# Side-chain requirements of a minibinder for the sigma factor CarQ

The site examined on CarQ, an RNA polymerase sigma factor from Pseudomonadota, posed a problem of mixed chemistry. Its largely helical surface placed aromatic and aliphatic side chains among polar and charged ones, so a 63-residue minibinder had to cover nonpolar groups without stranding those that need water or a hydrogen-bonding partner. All structures and outcomes described here were predicted by a structural model and remain unverified by experiment.

Target sequence: MENQLKEQFLKANNGDKKSYETFLNNIEKMAYKYVQSHISNVHVHDDIVQEILISIHQSRHTYNPSKNLNPWIYAIFHYRTSDHLRKAYKNKEDSIPEEEFEKIKEHYNVTKTIESTELIDKAFKHLNEKQRKVVIMSKIEGYTTAEIAHKMNLNINTVKVTIHRSLEKMRKVLS

Starting binder: MSEEERRRLREYVRGFLIGVRAYEKYGEYFAFDRETNQIYYVDEETFERAKKEALEAFRELIR

The predicted pose of the binder on its target:
Amino acid sequence: MENQLKEQFLKANNGDKKSYETFLNNIEKMAYKYVQSHISNVHVHDDIVQEILISIHQSRHTYNPSKNLNPWIYAIFHYRTSDHLRKAYKNKEDSIPEEEFEKIKEHYNVTKTIESTELIDKAFKHLNEKQRKVVIMSKIEGYTTAEIAHKMNLNINTVKVTIHRSLEKMRKVLS
Amino acid sequence: MSEEERRRLREYVRGFLIGVRAYEKYGEYFAFDRETNQIYYVDEETFERAKKEALEAFRELIR
């Protein structure tokens, strides 16, 4: 399947319009499966798939034919889906379905990703999981203390103290 | 630091973290250029440089 898909894509890049139409139809089906597995809100699926198809078209000449096609395709799926999940999570306090919220947490495992970077790893090791989440929401995702308190079901003063204490620990390790 | 500069640093750190996640899942390093709306392969050296810059941006955000 990937080899057949790759052949269709390479023919398309050499000007075969029928191969391109076939390729895009196949990508659309794959994109819907991917988006359905990552986003429960079906009302946005068409928009995300359309953005994926546009990105594939605009990136079509950046694909390296000596490499497997699937990593390139799924990287585009990943970027478009991740960007949508982040915007949806940030823009709405209580309108995100609980199932969608859990998918955001699983898909966007920022804590584990930050821990895998060599230089930040030490700073995060001194924080517990709650502290790491609060710092990520505050400093990387840009949530206000009120938004963090609401999302984590914490008192707003508790969030402020947690941020302050966590940042002091991190600065001490990083200095 | 201005709020605009802080927003740009956050975008840089988030973009890098998305790229790390893509590498963990798909085994290739990629960068996304929002101006051209294109995805690009990056070699390991370029990726390591981007990691260093992302860590510097993160340090500025928590300062």

Each variant carried one mutation and was compared with the reference, the best design up to that point.

## The second strand and the surface around target Tyr79

The first variant carried Gln38Asn, in the binder's second strand, where glutamine had rested against target Gln58 and hydrogen-bonded to its backbone. The bottom line was improved predicted binding, and this variant became the reference. Asparagine hydrogen-bonded to target Ser59 and the backbone of Ser55, and touched Ile76. The shorter amide probably suited the spacing of these polar partners.

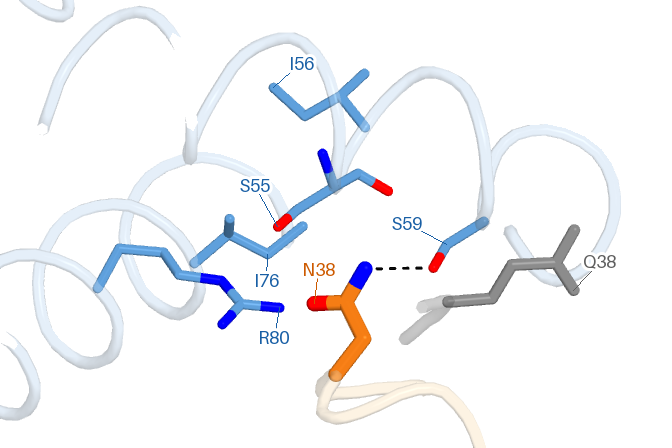
Gln38Asn near target Ser55, Ser59 and Ile76, with the old binder laid onto the new pose, the old side chain gray, the new one orange and target residues blue. Throughout, dashed lines are the polar contacts of just the one model drawn; the discussion ignores those that don't recur across predictions.

Ile18Thr altered a residue of the binder's first helix that lay against target Tyr79. In this binder, the mutation reduced predicted binding and was discarded. Threonine still touched Tyr79, but its smaller, partly polar side chain presumably covered the aromatic ring less well.

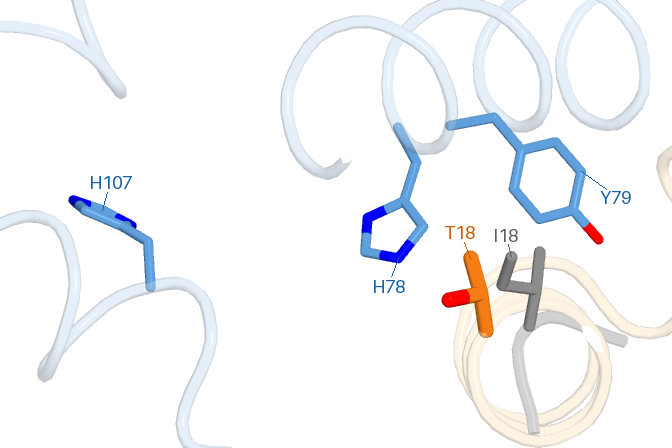
Ile18Thr beside target His78, Tyr79 and His107.

Tyr41Leu replaced a second-strand tyrosine that contacted target Tyr63, Asn64, Lys67 and Trp72 and hydrogen-bonded to the backbone of Asn68. When it was applied, predicted binding went up, and the reference now held both Asn38 and Leu41. Leucine kept the contacts with Tyr63 and Trp72 and added target Thr62, to which its backbone formed a hydrogen bond. A compact hydrophobic group may have let the strand settle more closely there.

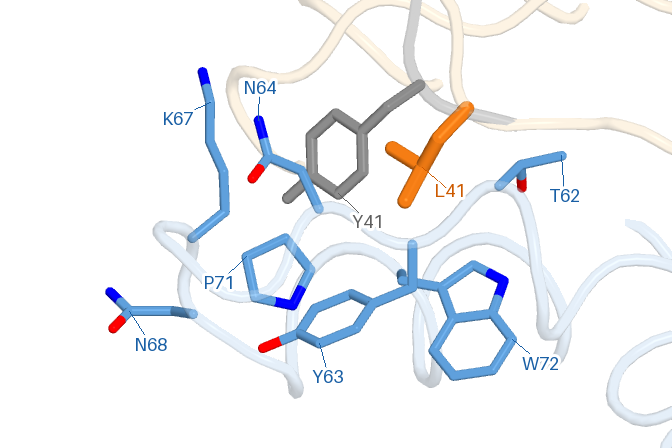
Tyr41Leu among target Thr62, Tyr63, Lys67 and Trp72.

Asn38Arg changed the strand's asparagine, which in the current reference hydrogen-bonded to target Ser55 and Gln58. The net result was much poorer predicted binding, so asparagine stayed. Arginine reached target Thr62 and the backbone of Gln58 but abandoned Ser55, while neighbouring binder Asn37 lost its backbone hydrogen bonds to target Tyr79 and Arg80. Together with the glutamine result, this suggested that the position favored a short polar side chain.

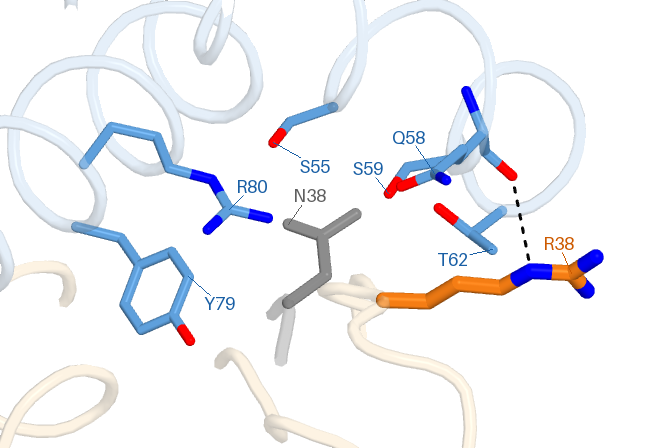
Asn38Arg near target Ser55, Gln58, Thr62 and Arg80.

## The hydrophobic patch beneath the second helix

Phe58Ile removed an aromatic ring from the binder's second helix, where it contacted target Ile120, Phe124, Met170 and Leu174. In this binder, the change sharply reduced predicted binding and was not kept. Isoleucine touched target Leu119, Ile120 and Ile140 but no longer Phe124, Met170 or Leu174. It was apparently too short to span the patch.

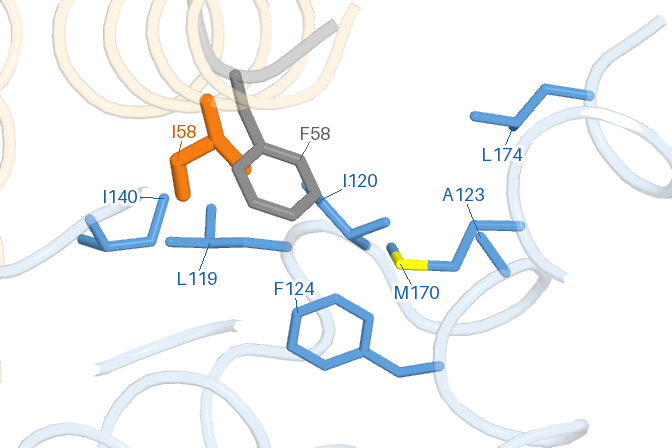
Phe58Ile among target Ile120, Phe124, Ile140, Met170 and Leu174.

Phe58Leu put a differently branched side chain in place of the same ring. With it applied, predicted binding fell steeply, and phenylalanine was retained. Leucine reached only target Phe124 and Ile140. Both aliphatic replacements lost Met170 and Leu174, which implied that the size and flat shape of the ring mattered beyond hydrophobicity alone.

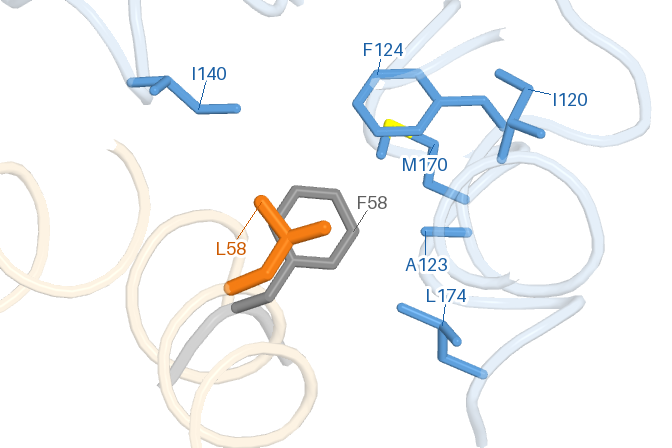
Phe58Leu among target Ile120, Phe124, Ile140 and Met170.

## The surface around target Trp72 and Ala75

Ala22Thr enlarged a first-helix residue that only grazed target Ala75. The outcome was far poorer predicted binding, and the reference was unchanged. Threonine made fuller contact with Ala75, but binder Ile39 lost target Ile76, and binder Asn38 lost its hydrogen bond to target Gln58. The added bulk may have disturbed a close fit, and a side chain branched at its beta carbon is also less suited to a helix than alanine.

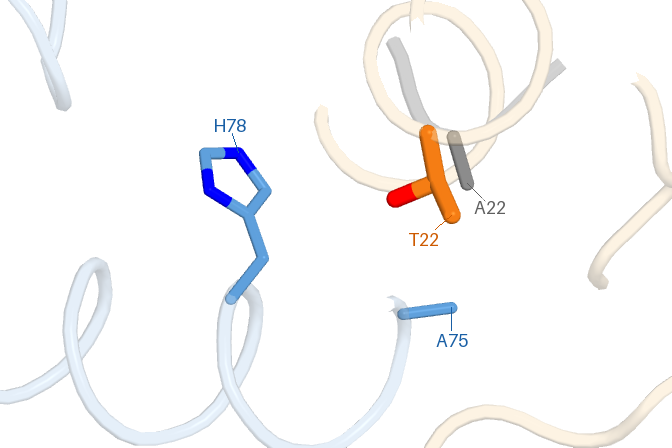
Ala22Thr beside target Ala75 and His78.

Phe30Trp enlarged the ring that the binder's first strand set against target Trp72 and Ala75. In this binder, the mutation greatly reduced predicted binding and was dropped. Tryptophan touched the same residues, so its own contacts did not explain the result. The larger ring may have displaced the second strand, where binder Asn38 and Leu41 lost their hydrogen bonds to target Gln58 and Thr62, respectively.

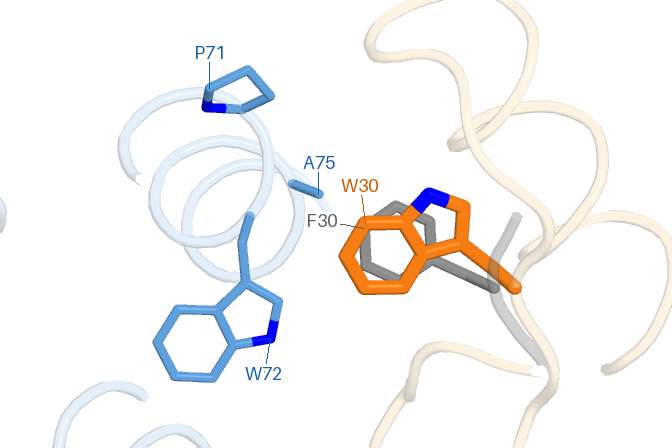
Phe30Trp against target Pro71, Trp72 and Ala75.

Leu41Asn placed an amide where leucine lay against target Thr62, Tyr63 and Trp72. Once it was applied, predicted binding went down, so leucine remained. Asparagine touched only target Lys67, and the backbone hydrogen bond to Thr62 disappeared. Since leucine had also surpassed tyrosine, the site seemed to prefer a side chain that was both nonpolar and moderate in size.

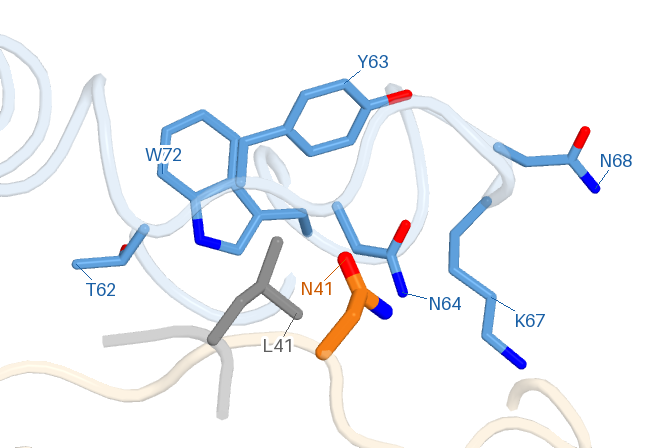
Leu41Asn near target Thr62, Tyr63, Lys67 and Trp72.

## The region of target Lys139 and Ile140

Leu61Ser shortened a residue near the end of the binder's second helix that made only marginal contact with target Lys139. The verdict was much poorer predicted binding, and the variant was set aside. The model could not place it on the target with confidence, leaving no new contacts to interpret. Leucine may have supported the binder's own structure in a way that a small polar residue could not.

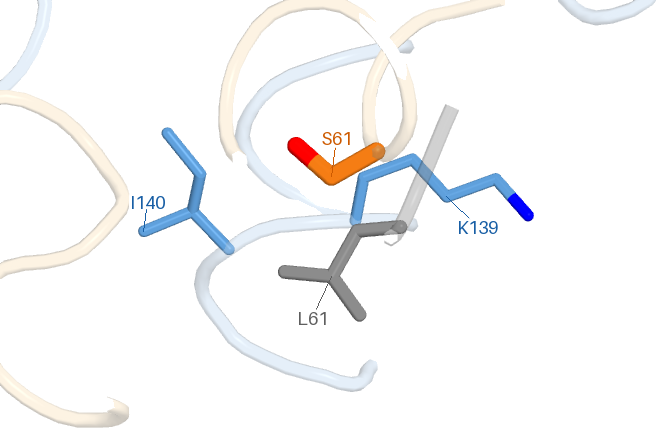
Leu61Ser near target Lys139 and Ile140, with the variant laid onto the earlier design's pose.

Leu61Ile exchanged that same peripheral leucine for its isomer. In this binder, the exchange left predicted binding essentially unaltered, and the reference kept leucine. Isoleucine contacted target Lys139 more fully, while binder Leu17 lost target Ile114. Preserving aliphatic character and volume was apparently sufficient.

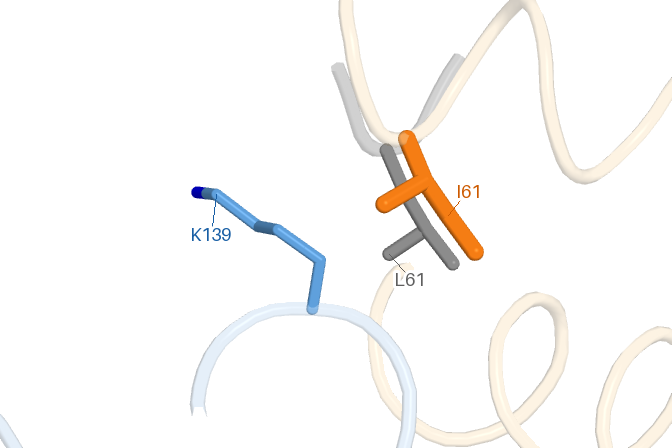
Leu61Ile beside target Lys139.

Arg10Phe replaced a first-helix arginine that lay along target Lys139, Ile140 and Gly142. When it was introduced, predicted binding dropped sharply, so arginine was kept. Phenylalanine touched target Ile140 and Glu141 instead, and binder Val13 lost its contact with Ile140. The rigid ring probably could not follow the surface as the long, flexible arginine had.

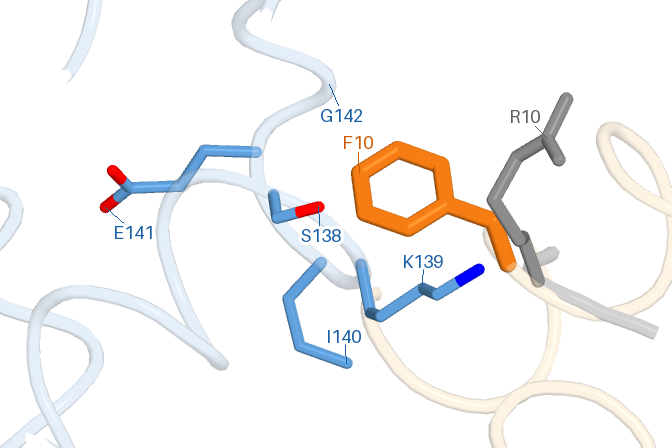
Arg10Phe beside target Lys139, Ile140, Glu141 and Gly142.

Arg10Glu reversed the charge of the same arginine, next to target Lys139. The result was far poorer predicted binding, and this mutation too was discarded. Glutamate touched only target Ile140 and formed no salt bridge with the lysine. Both replacements lost Lys139 and Gly142, suggesting that arginine's reach was important, although a role for its charge could not be excluded.

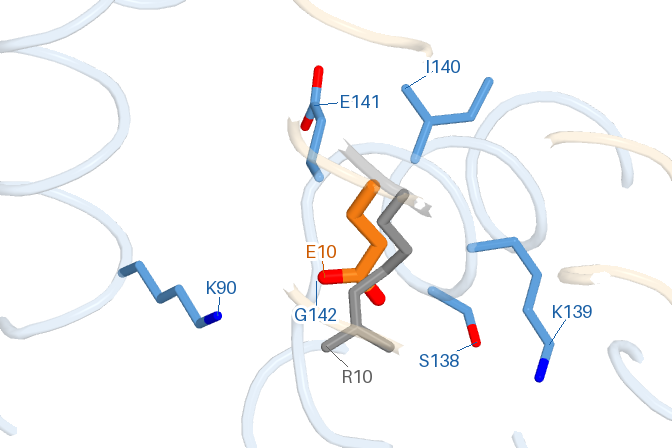
Arg10Glu near target Lys90, Lys139, Ile140 and Glu141.

Leu61Tyr introduced an aromatic ring where leucine had just brushed target Lys139. In this binder, it strongly reduced predicted binding and was not adopted. No reliable bound arrangement emerged, so contacts offered no explanation. Taken with the serine and isoleucine variants, the result pointed to a need for a medium-sized aliphatic residue.

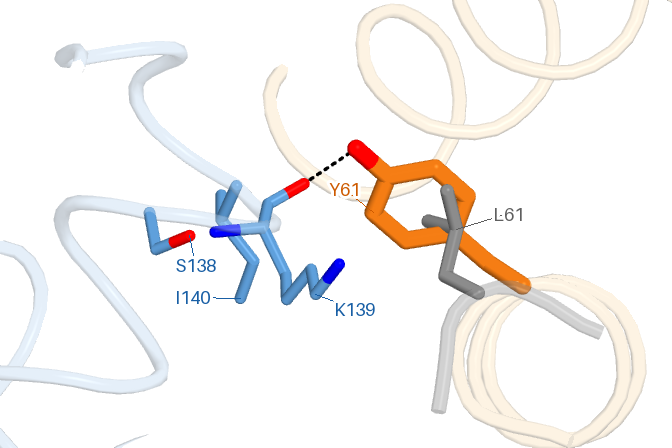
Leu61Tyr near target Ser138, Lys139 and Ile140.

## The middle of the first helix

Ile18Phe placed an aromatic ring where isoleucine touched target Tyr79. With this mutation applied, predicted binding rose, and the variant became the reference. Phenylalanine contacted target His78 as well as Tyr79. Elsewhere, binder Tyr26 gained a hydrogen bond to His78, and binder Arg14 regained one to the backbone of target Ile140. The order of phenylalanine over isoleucine over threonine was consistent with a benefit from broader nonpolar coverage of the target's rings.

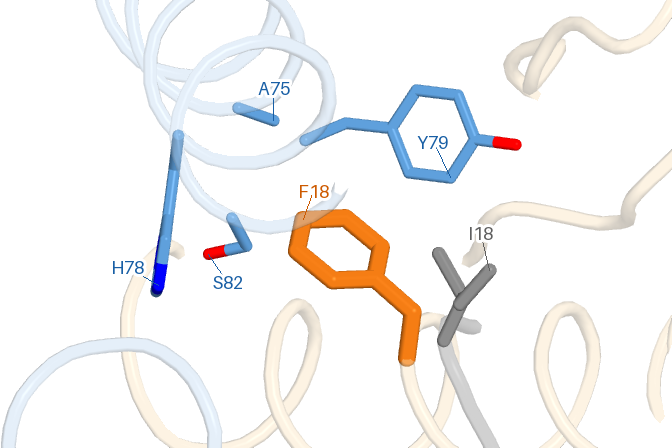
Ile18Phe against target His78 and Tyr79.

Arg14Asp reversed the charge of a first-helix residue that lay close to the like-charged target Arg86, touched target Ile140 and hydrogen-bonded to the isoleucine's backbone. The bottom line was much poorer predicted binding, and arginine remained. Aspartate formed a salt bridge with Arg86 and hydrogen bonds with target Tyr108, but lost Ile140. Binder Arg21, Tyr26 and Leu41 also lost hydrogen bonds to the target. The favorable charge pair apparently could not make up for the shorter reach and the disturbance elsewhere.

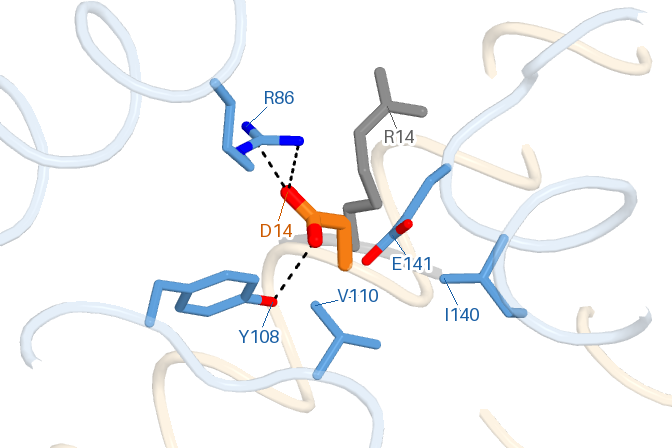
Arg14Asp among target Arg86, Tyr108 and Ile140.

## The resulting design and the preferences of the site

The best design combined Gln38Asn, Tyr41Leu and Ile18Phe. Its predicted binding was far better than that of the starting binder, and its interface was modelled with confidence.

Final binder: MSEEERRRLREYVRGFLFGVRAYEKYGEYFAFDRETNNIYLVDEETFERAKKEALEAFRELIR

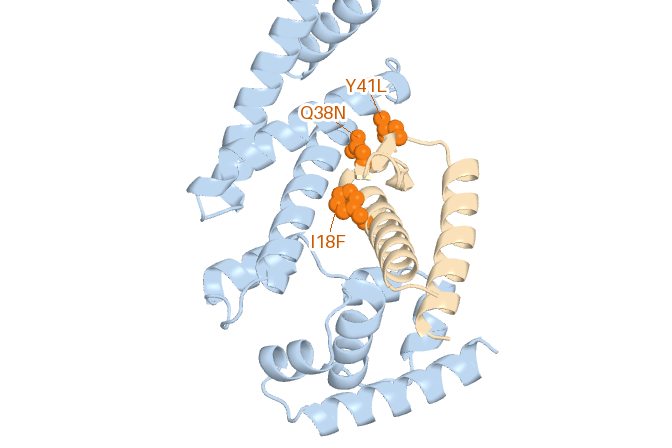
The whole final complex, with the target pale blue, the binder pale orange and the side chains that differ from the start shown as orange spheres.

The predictions favored hydrophobic side chains matched in size to each part of CarQ. Phenylalanine suited binder position 58, across target Ile120, Phe124, Met170 and Leu174; position 18, against target His78 and Tyr79; and position 30, against target Trp72 and Ala75. Position 41 favored leucine, nestled among target Thr62, Tyr63 and Trp72. Among the polar positions, the model preferred a short amide at 38, hydrogen-bonded near target Ser55 and Gln58, and long arginines at 10 and 14, reaching the region of target Ile140. Even residues with little target contact were constrained, with alanine favored at 22 and leucine or isoleucine at 61.

The predictions argued against shrinking the ring at binder position 58, adding bulk at 22, 30 or 38, placing small polar residues at 18, 41 or 61, and introducing the aromatic replacements tried at 10 and 61. They also disfavored acidic residues at 10 and 14, despite the positive charges nearby on the target. Overall, the modelled site appeared to reward side chains that fitted their local surface while leaving the hydrogen bonds of the second strand largely intact.